A glutamate on a β-strand sits at the heart of this site on a putative lumazine-binding protein from Alphaproteobacteria, where an arginine, an asparagine and a lysine from a nanobody converge on it. Every structure and binding effect described here is computed rather than measured.

Target sequence: MGDASERAAIEAVVGDYLEGMIYGQPERLERSMHPQCMQAGHYNGQYEFFDRDTFIRSLANEKMLSPGSQYNSEIISIDITGDVAVVKVEDDCFGTSFTDYLTLIKHDDRWQIVMKAFFDHANALFDSNK

Starting nanobody: QVQLVESGGALVQPGGSLRLSCAASGFTFSTYNMRWYRQAPGKEREWVAAIRSRFSITTYEDSVKGRFTISRDDARNTVYLQMNSLKPEDTAVYYCAAKEPNVISYVRDPSTYLHWGQGTQVTVSS

Predicted complex (target, then binder):
């Protein structure tokens, strides 16, 4: 399978991840994220290091967009080496904007996210001092 | 009837600077992510920079990082590309693009989900 084919498969997985997060659709997150996936970053001034299921449960604390509501997300880079990939995504979610670095592994002809590190751009707004 | 009109392209010497503008109409500009692409003769169109509607977050192709700056003025429905330290390899037609919302797209695959301008020619020649 060529690189264009692998990019398309990775984009589909990232799409499930992003819309699952944006619209609060747990089954799409369960499809796109490995059961043991971890994520880490700073959100609302708090350090977070969650497993997948803790992340899915945390969505209850957020205001979700209705399916079909407008969102803006972009994949910035996809770097593939064999059965490993890193994807950089710029996404709008939870009333803020994130840069996500997603690490994916291909296993049994499926790409899944195994790690997310993220940056919440709301944090940068408070760095504009004098 | 989305319209994007680029301007500001010119002939410059290596090391020079240019500022490109892209005037937008036919959509709610402040809610759209905007991008610049370029196409050299005989080459595929390539992504240069993107700016998001929220927080004005910017991203750049590695070869232009530190030299080019994308910005937007929502009051004037205009996106800009400030190009400094220009090199002959920057010679291309530069295109403004507006990304359709509600779809995930990869900046390096510009085949779908974009509205395009007509382009403005930048030539860097010694």
């Amino acid at each position: 399978m060529g690189d264009a084919s692998e990019r398309a498969a990775i984009e589909a997985v990232v799409g499930d991840y992003l819309e699952g997060m944006i619209y609060g659709q747990p089954e799409r997150l369960e499809r796109s994220m490995h059961p043991q996936c971890m994520q880490a970053g700073h959100y609302n001034g708090q350090y977070e290091f969650f497993d997948r299921d803790t992340f899915i449960r945390s969505l209850a604390n957020e205001k979700m967009l209705s399916p079909g509501s407008q969102y803006n997300s972009e994949i910035i880079s996809i770097d593939i080496t064999g059965d490993v990939a890193v994807v950089k995504v710029e996404d709008d979610c939870f009333g803020t904007s994130f840069t996500d670095y997603l690490t994916l592994i291909k296993h049994d002809d499926r790409w899944q996210i195994v790690m997310k590190a993220f940056f919440d751009h709301a944090n940068a707004l408070f760095d504009s001092n004098k | 009837q989305v319209q994007l009109v680029e301007s500001g392209g010119a002939l410059v010497q290596p090391g020079g600077s240019l500022r490109l503008s892209c005037a937008a109409s036919g959509f709610t500009f402040s809610t759209y992510n905007m991008r610049w692409y370029r196409q050299a003769p005989g080459k595929e169109r390539e992504w240069v920079a993107a700016i998001r509607s929220r927080f004005s977050i910017t991203t750049y192709e590695d070869s232009v990082k530190g030299r080019f700056t994308i910005s937007r003025d929502d009051a004037r429905n205009t996106v800009y590309l400030q190009m400094n330290s220009l090199k002959p390899e920057d010679t291309a037609v530069y295109y403004c693009a507006a990304k359709e919302p509600n779809v995930i797209s990869y900046v390096r695959d510009p085949s779908t989900y974009l509205h395009w301008g007509q382009g403005t020619q930048v030539t860097v020649s010694s």

Numbering runs sequentially along each chain, with no antibody scheme. The glutamate is the target's Glu74, met by the binder's Asn33, Arg35 and Lys99. The nanobody's CDR3 loop runs along the target from Gln70 to Ile78, while CDR2 reaches toward neighbouring strands and a helix. Each mutant is built on and compared with the working design, the best so far, beginning with the starting nanobody.

## Mutant 1: Y106L

The binder's Tyr106, in CDR3, lies against target Arg7 and the strand from Ile75 to Ile78. With leucine there, predicted binding is essentially unchanged, and the swap is not kept. Leucine still covers target Ile75 to Ser77 but loses Arg7 and Ile78, suggesting that the aromatic ring is dispensable.

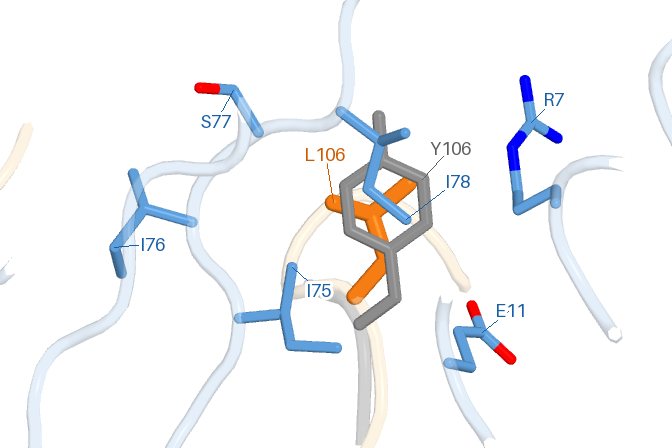
Y106L, with the old side chain in gray, the new one in orange, and target Arg7, Glu11 and Ile75 to Ile78 in blue. Dashes in these pictures mark polar contacts in a single prediction; a bond that most other predictions lack is treated as absent in the text.

## Mutant 2: R52F+I104W+V107F

In CDR2, Arg52 forms a salt bridge with target Asp92. In CDR3, Ile104 nestles among target Gly15, Leu18, Tyr71 and Ile75, and Val107 rests on target Ile76. This mutant is predicted to bind more weakly and is dropped. It cannot be placed reliably on the target; the added aromatic bulk may simply not fit.

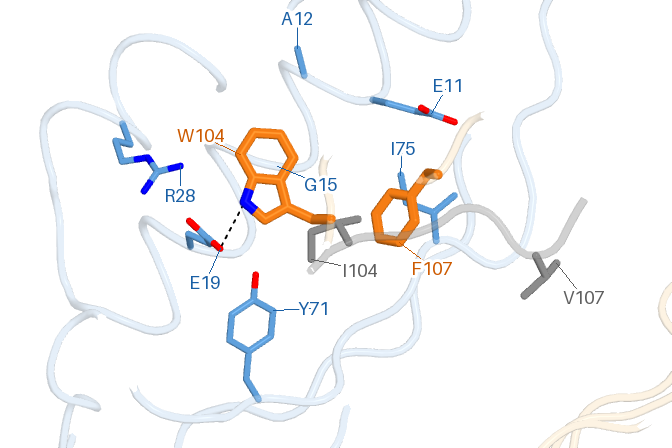
I104W and V107F, with target residues including Gly15, Glu19, Tyr71 and Ile75.

## Mutant 3: R52Y+I57S+V107K

These swaps replace the binder's Arg52 (paired with target Asp92), Ile57 (against target His121) and Val107 (against target Ile76). Predicted binding is greatly reduced, so the working design stands. No trustworthy binding geometry emerges. Trading hydrophobic side chains for polar ones is a plausible cause, though no swap is isolated.

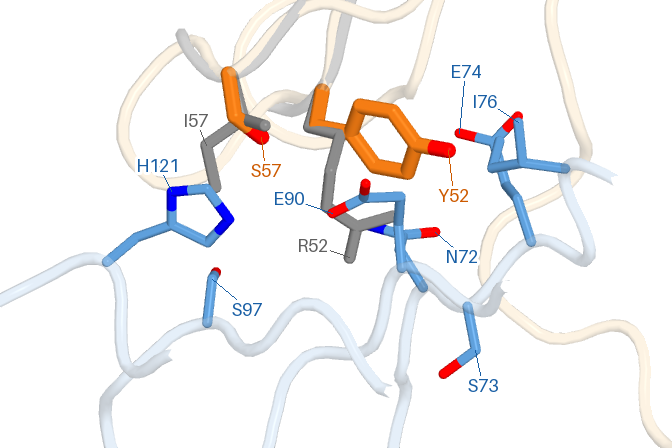
R52Y and I57S, laid onto the earlier design's pose, near target Glu74, Glu90 and His121.

## Mutant 4: N102T+Y106K+R108S

Within CDR3, Asn102 hydrogen-bonds to the target backbone at Gln70 and Tyr71, Tyr106 leans on target Arg7 and the strand, and Arg108 only grazes target Ile76. The modelled interface deteriorates sharply, and the mutant is discarded. Its placement is uncertain, but threonine may lack asparagine's reach, and lysine may be repelled by target Arg7.

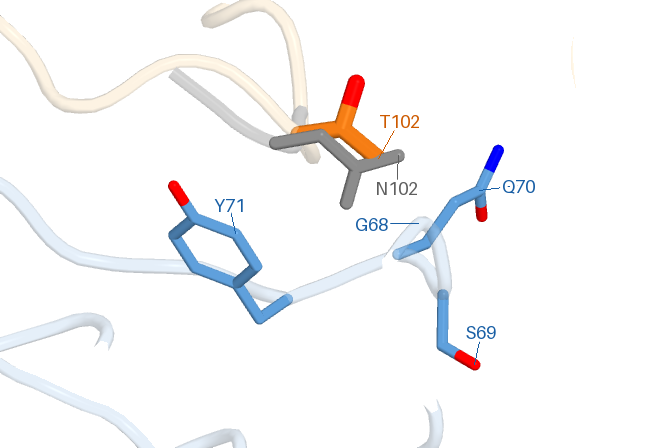
N102T beside target Gly68, Ser69, Gln70 and Tyr71.

## Mutant 5: I57L+V107I+P110V

The binder's Ile57 touches target His121, and its Val107 packs against target Ile76 while pairing backbones with Ile75. Pro110 of CDR3 has no lasting target contact. The mutant is predicted to bind more tightly and becomes the working design.

Leu57 and Ile107 keep their predecessors' partners, and Val110 stays clear of the target. Elsewhere, the binder's Thr31, Lys99 and Asn102 gain hydrogen bonds to target Gln70, Ser73 and Ser69, respectively. The loops may settle more favourably, but the credit cannot be divided among the swaps.

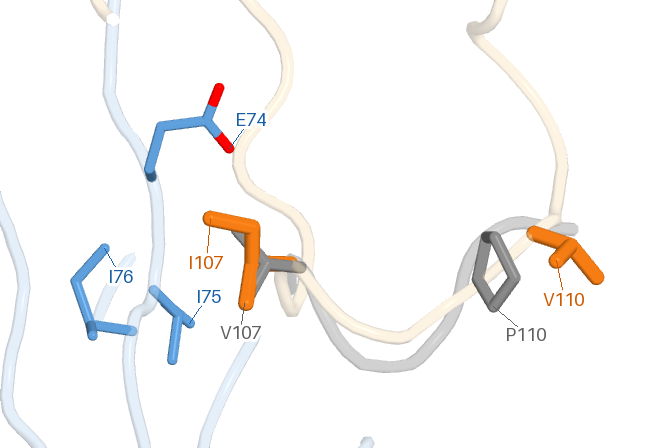
V107I and P110V, shown with target Glu74, Ile75 and Ile76.

## Mutant 6: R52S

In the working design, the binder's Arg52 lies against target Glu74 and forms a salt bridge with Glu90. Predicted binding is improved by serine, and the swap is carried forward.

Ser52 makes no persistent target contact, while the binder's Leu57 now reaches target Glu90. Perhaps the long arginine crowds its neighbours, or costs more to desolvate and immobilise than its charge repays. A salt bridge in a model need not be a net benefit.

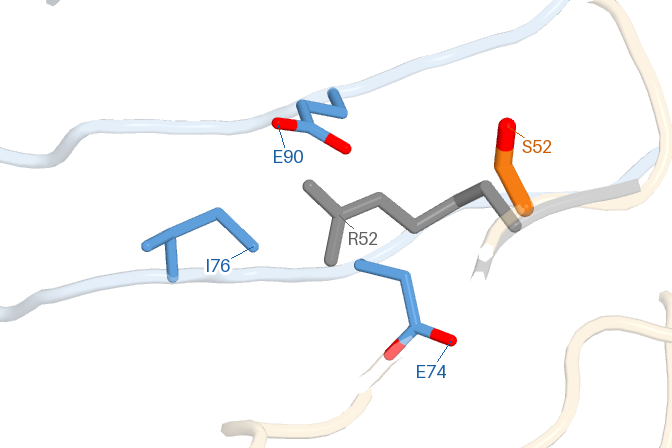
R52S near target Glu74, Ile76 and Glu90.

## Mutant 7: S53N+N102M+S105V

The binder's Ser53 hydrogen-bonds to target Asn72, and its Asn102 to the target backbone at Gly68, Ser69 and Tyr71. Ser105 of CDR3 pairs backbones with target Ile75. The mutant is predicted to bind much more weakly and is set aside.

Asn53 keeps the bond to target Asn72. Met102 retains main-chain bonding but loses the side-chain hydrogen bonds, and Val105 no longer pairs with the strand. Either loss could account for the decline.

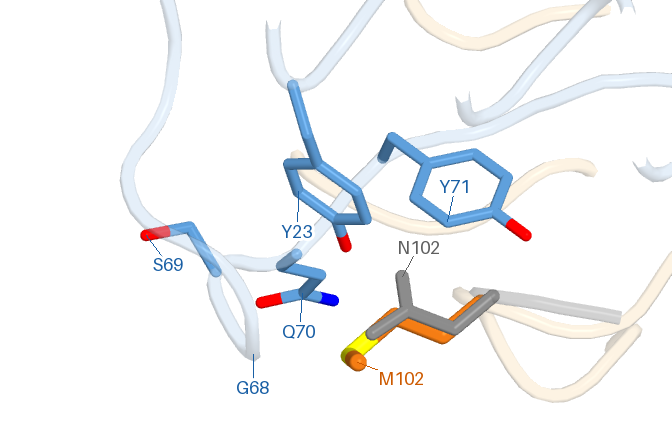
N102M with target Tyr23 and Gly68 to Tyr71.

## Mutant 8: R54A

Arg54 in CDR2 lies over target Asp92, Gly95 and Thr96, hydrogen-bonding to the backbone of the last. Alanine leaves predicted binding about the same, so arginine stays. Ala54 merely brushes target Asp92 and Ser97, which suggests that the arginine's contacts add little overall.

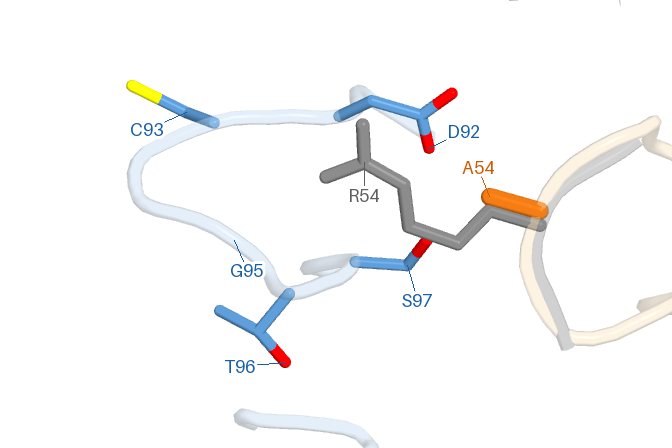
R54A near target Asp92, Gly95, Thr96 and Ser97.

## Mutant 9: N102K+I104N

The binder's Asn102 bonds to the backbone of the target loop from Gly68 to Tyr71, and its Ile104 occupies the hydrophobic patch around target Leu18. Predicted binding is severely reduced, and neither swap is kept. The model finds no dependable arrangement. Lysine probably cannot reproduce the amide's bonding, and asparagine would be poorly suited to a nonpolar patch.

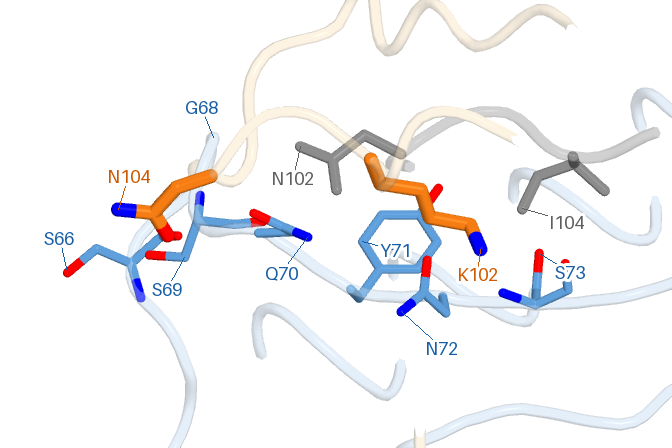
N102K and I104N, laid onto the earlier design's pose, with target Ser66 and Gly68 to Ser73.

## Mutant 10: R54N

Asparagine now replaces the CDR2 arginine that covers target Asp92, Gly95 and Thr96. Predicted binding is effectively unchanged, and the working design remains. Asn54 hydrogen-bonds to target Ser97 instead. Together with the alanine result, this points to a tolerant position.

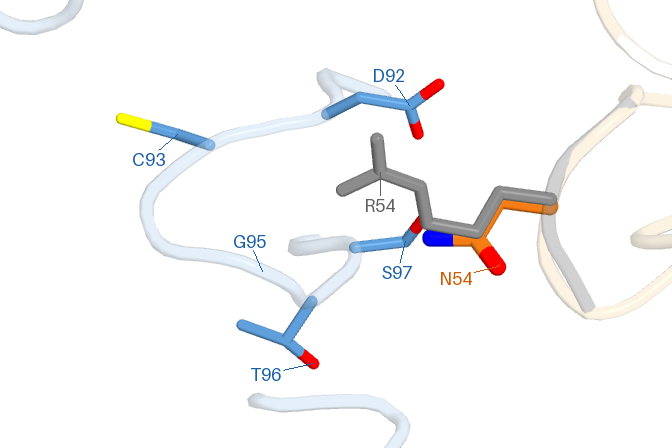
R54N beside target Asp92, Gly95, Thr96 and Ser97.

## Mutant 11: L57I+Y106L+I107V

The binder's Leu57 (on target Glu90 and His121) and Ile107 (on target Ile76) revert to their starting residues, while its Tyr106 (on target Arg7 and the strand) becomes leucine. The modelled interface deteriorates greatly, and the mutant is dropped.

There is no reliable complex whose contacts could explain this. The same residues are tolerated together in mutant 1, so their effect seems to depend on the rest of the binder, which now carries Ser52 and Val110.

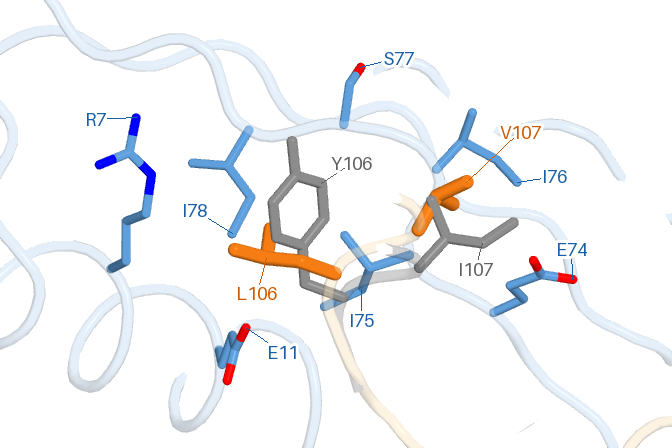
Y106L and I107V with target Arg7, Glu11 and Glu74 to Ile78.

## Mutant 12: N102Q+S105V

In CDR3, the Asn102 side chain bonds to the target backbone at Gly68, Ser69 and Tyr71, and Ser105 pairs with target Ile75. This mutant is predicted to bind far more weakly and is not adopted.

The longer Gln102 side chain still bonds to target Gly68 and Ser69, but no longer to Tyr71. Val105 again loses the strand pairing, and the binder's Thr31 loses its bonds to target Gln70. Either swap may push CDR3 out of position.

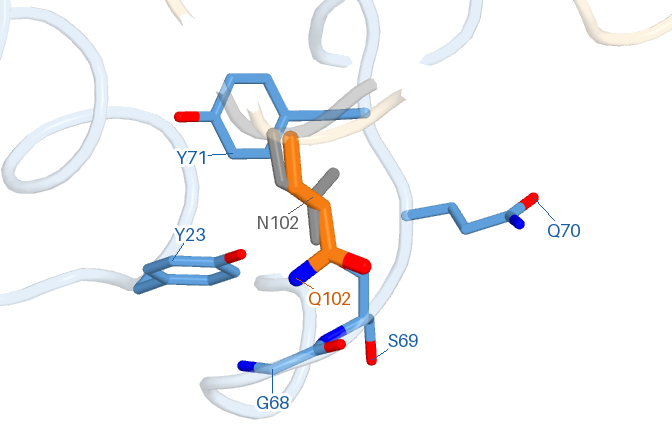
N102Q alongside target Tyr23 and Gly68 to Tyr71.

## Mutant 13: Y106L+R108D

The binder's Tyr106 covers target Arg7 and Ile75 to Ile78, whereas its Arg108 has no stable partner on the target. Predicted binding is improved, and both swaps enter the working design.

Leu106 rests on target Ile75, Ser77 and Ile78, and the binder's Lys99 and Ile107 gain contact with target Glu74. Asp108 makes no lasting target contact. Since Y106L alone is neutral in the starting design, the charge reversal may help indirectly, but it is never tested by itself.

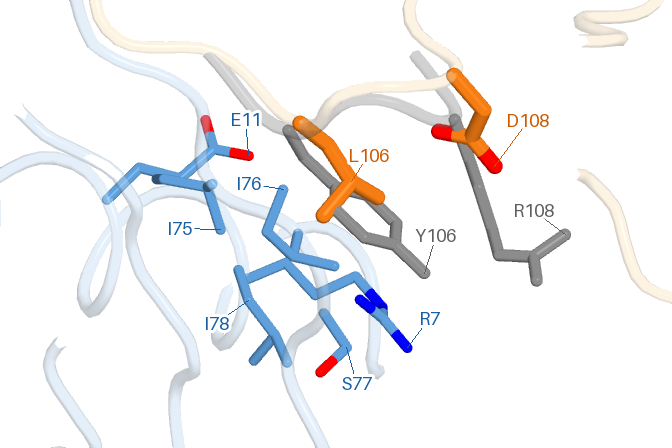
Y106L and R108D with target Arg7, Glu11 and Ile75 to Ile78.

## Mutant 14: L57I+K99R+L106Y

The binder's Leu57 touches target Glu90 and His121, its Lys99 meets target Glu74, and its Leu106 sits on the strand. With these swaps predicted binding is reduced, so none is retained.

Arg99 gains a salt bridge to target Glu74 and Tyr106 a hydrogen bond to target Glu11, while Ile57 loses target Glu90. The new polar contacts may not repay the cost of shedding water, or the lost packing may matter more.

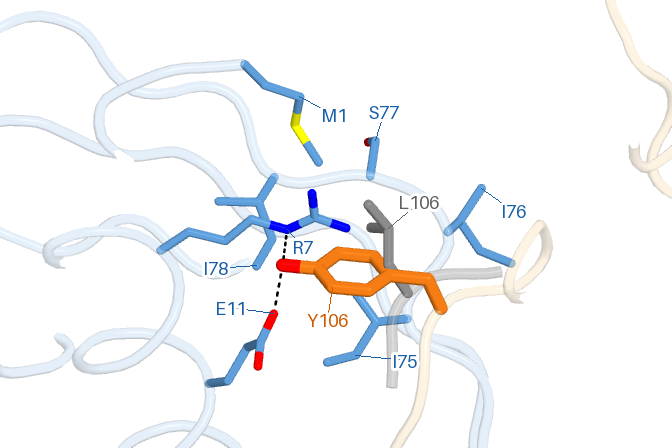
L106Y among target residues including Arg7, Glu11, Ile75 and Ile78.

## Mutant 15: N102T

The binder's Asn102, now bonded to the target backbone at Ser69 and Tyr71, is changed on its own. Predicted binding is drastically reduced, and asparagine stays. The mutant has no well-defined position on the target. Short, branched threonine probably cannot reach the same backbone groups, an inference consistent with the large predicted losses in every mutant that replaces this asparagine.

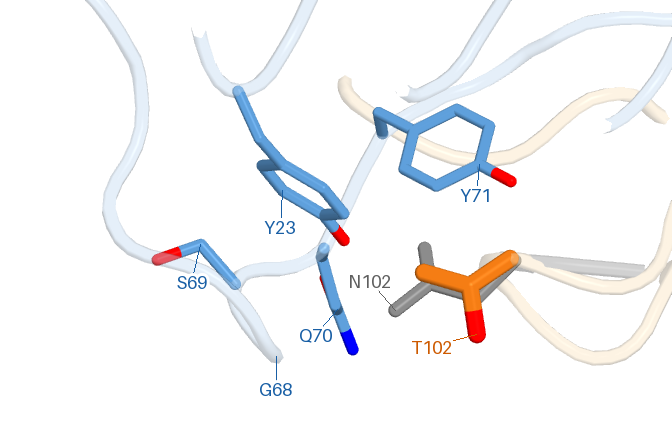
N102T near target Tyr23 and Gly68 to Tyr71.

## Mutant 16: R54S+F55E

In CDR2, Arg54 now forms a salt bridge with target Asp92, and Phe55 lies against target Thr96, Ser97, His121, Ala122 and Leu125. The modelled interface deteriorates, and the mutant is rejected.

Ser54 hardly reaches the target, and Glu55 holds none of the ring's contacts. Because position 54 tolerates other small residues in an earlier design, losing the phenylalanine's hydrophobic packing is the likelier cause.

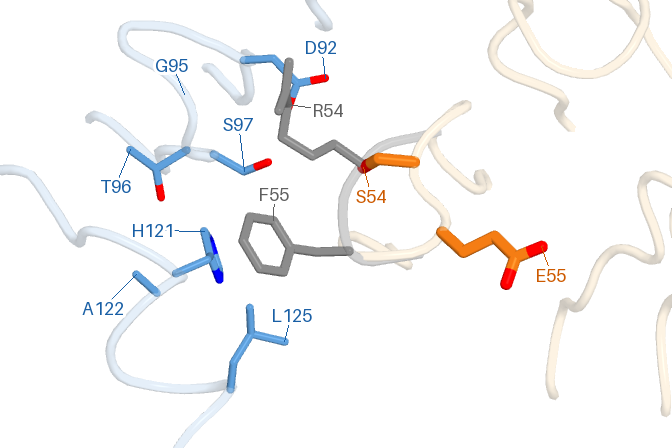
R54S and F55E with target residues including Asp92, Ser97, His121 and Leu125.

## Mutant 17: F55Y+L57V+I104Y

The binder's Phe55 and Leu57 both touch target His121, while its Ile104 sits against target Gly15, Leu18, Tyr71 and Ile75. The mutant is predicted to bind much more weakly and is left behind. Its geometry is too uncertain to interpret, though tyrosine at 104, like tryptophan earlier, may be too large.

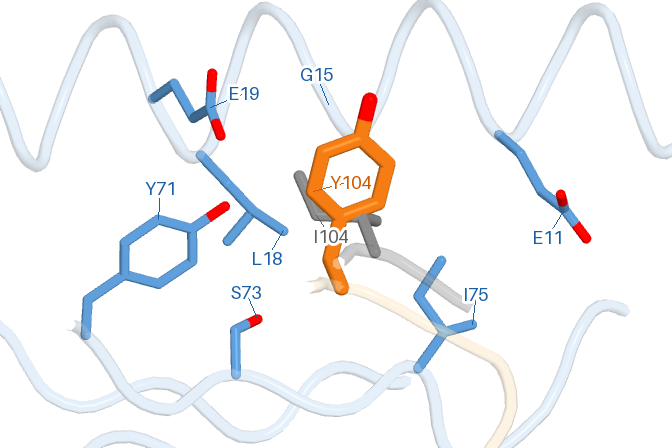
I104Y amid target residues including Gly15, Leu18, Tyr71 and Ile75.

## What the predictions favor

The best design is mutant 13, which carries R52S+I57L+Y106L+V107I+R108D+P110V. It is predicted to bind much more tightly than the start, with moderate confidence in the modelled interface.

Final sequence: QVQLVESGGALVQPGGSLRLSCAASGFTFSTYNMRWYRQAPGKEREWVAAISSRFSLTTYEDSVKGRFTISRDDARNTVYLQMNSLKPEDTAVYYCAAKEPNVISLIDDVSTYLHWGQGTQVTVSS

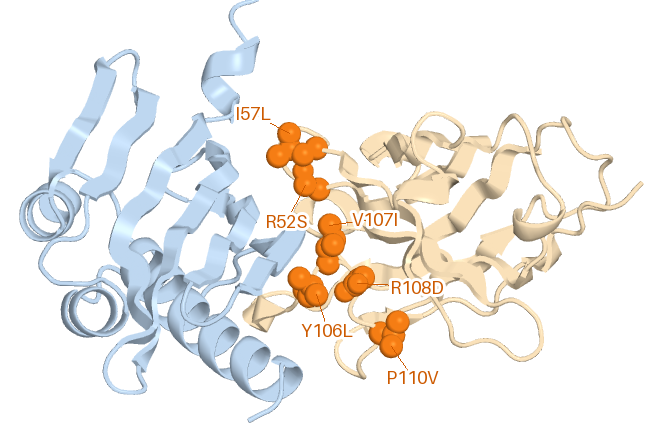
The final complex, with the target in pale blue, the binder in pale orange, and side chains that differ from the start as orange spheres.

The predictions favor a CDR3 that follows the target's backbone. The binder's Asn102 is the clearest requirement, bonding to the loop around target Tyr71, while its Ser105 and Ile107 pair their main chains with target Ile75. Aliphatic side chains at binder positions 104, 106 and 107 suit the nearby hydrophobic surface. In CDR1, Asn33 and Arg35 engage target Glu74, although neither is varied.

In CDR2, the models favor phenylalanine at 55 and leucine at 57 against the helix bearing target His121, with serine rather than arginine at 52; position 54 is permissive. They argue against replacing Asn102 and, from combined swaps only, against aromatic or polar residues at 104, valine at 105 and a charge at 55. Preserving backbone pairing and close hydrophobic fit appears more useful on this target than adding salt bridges.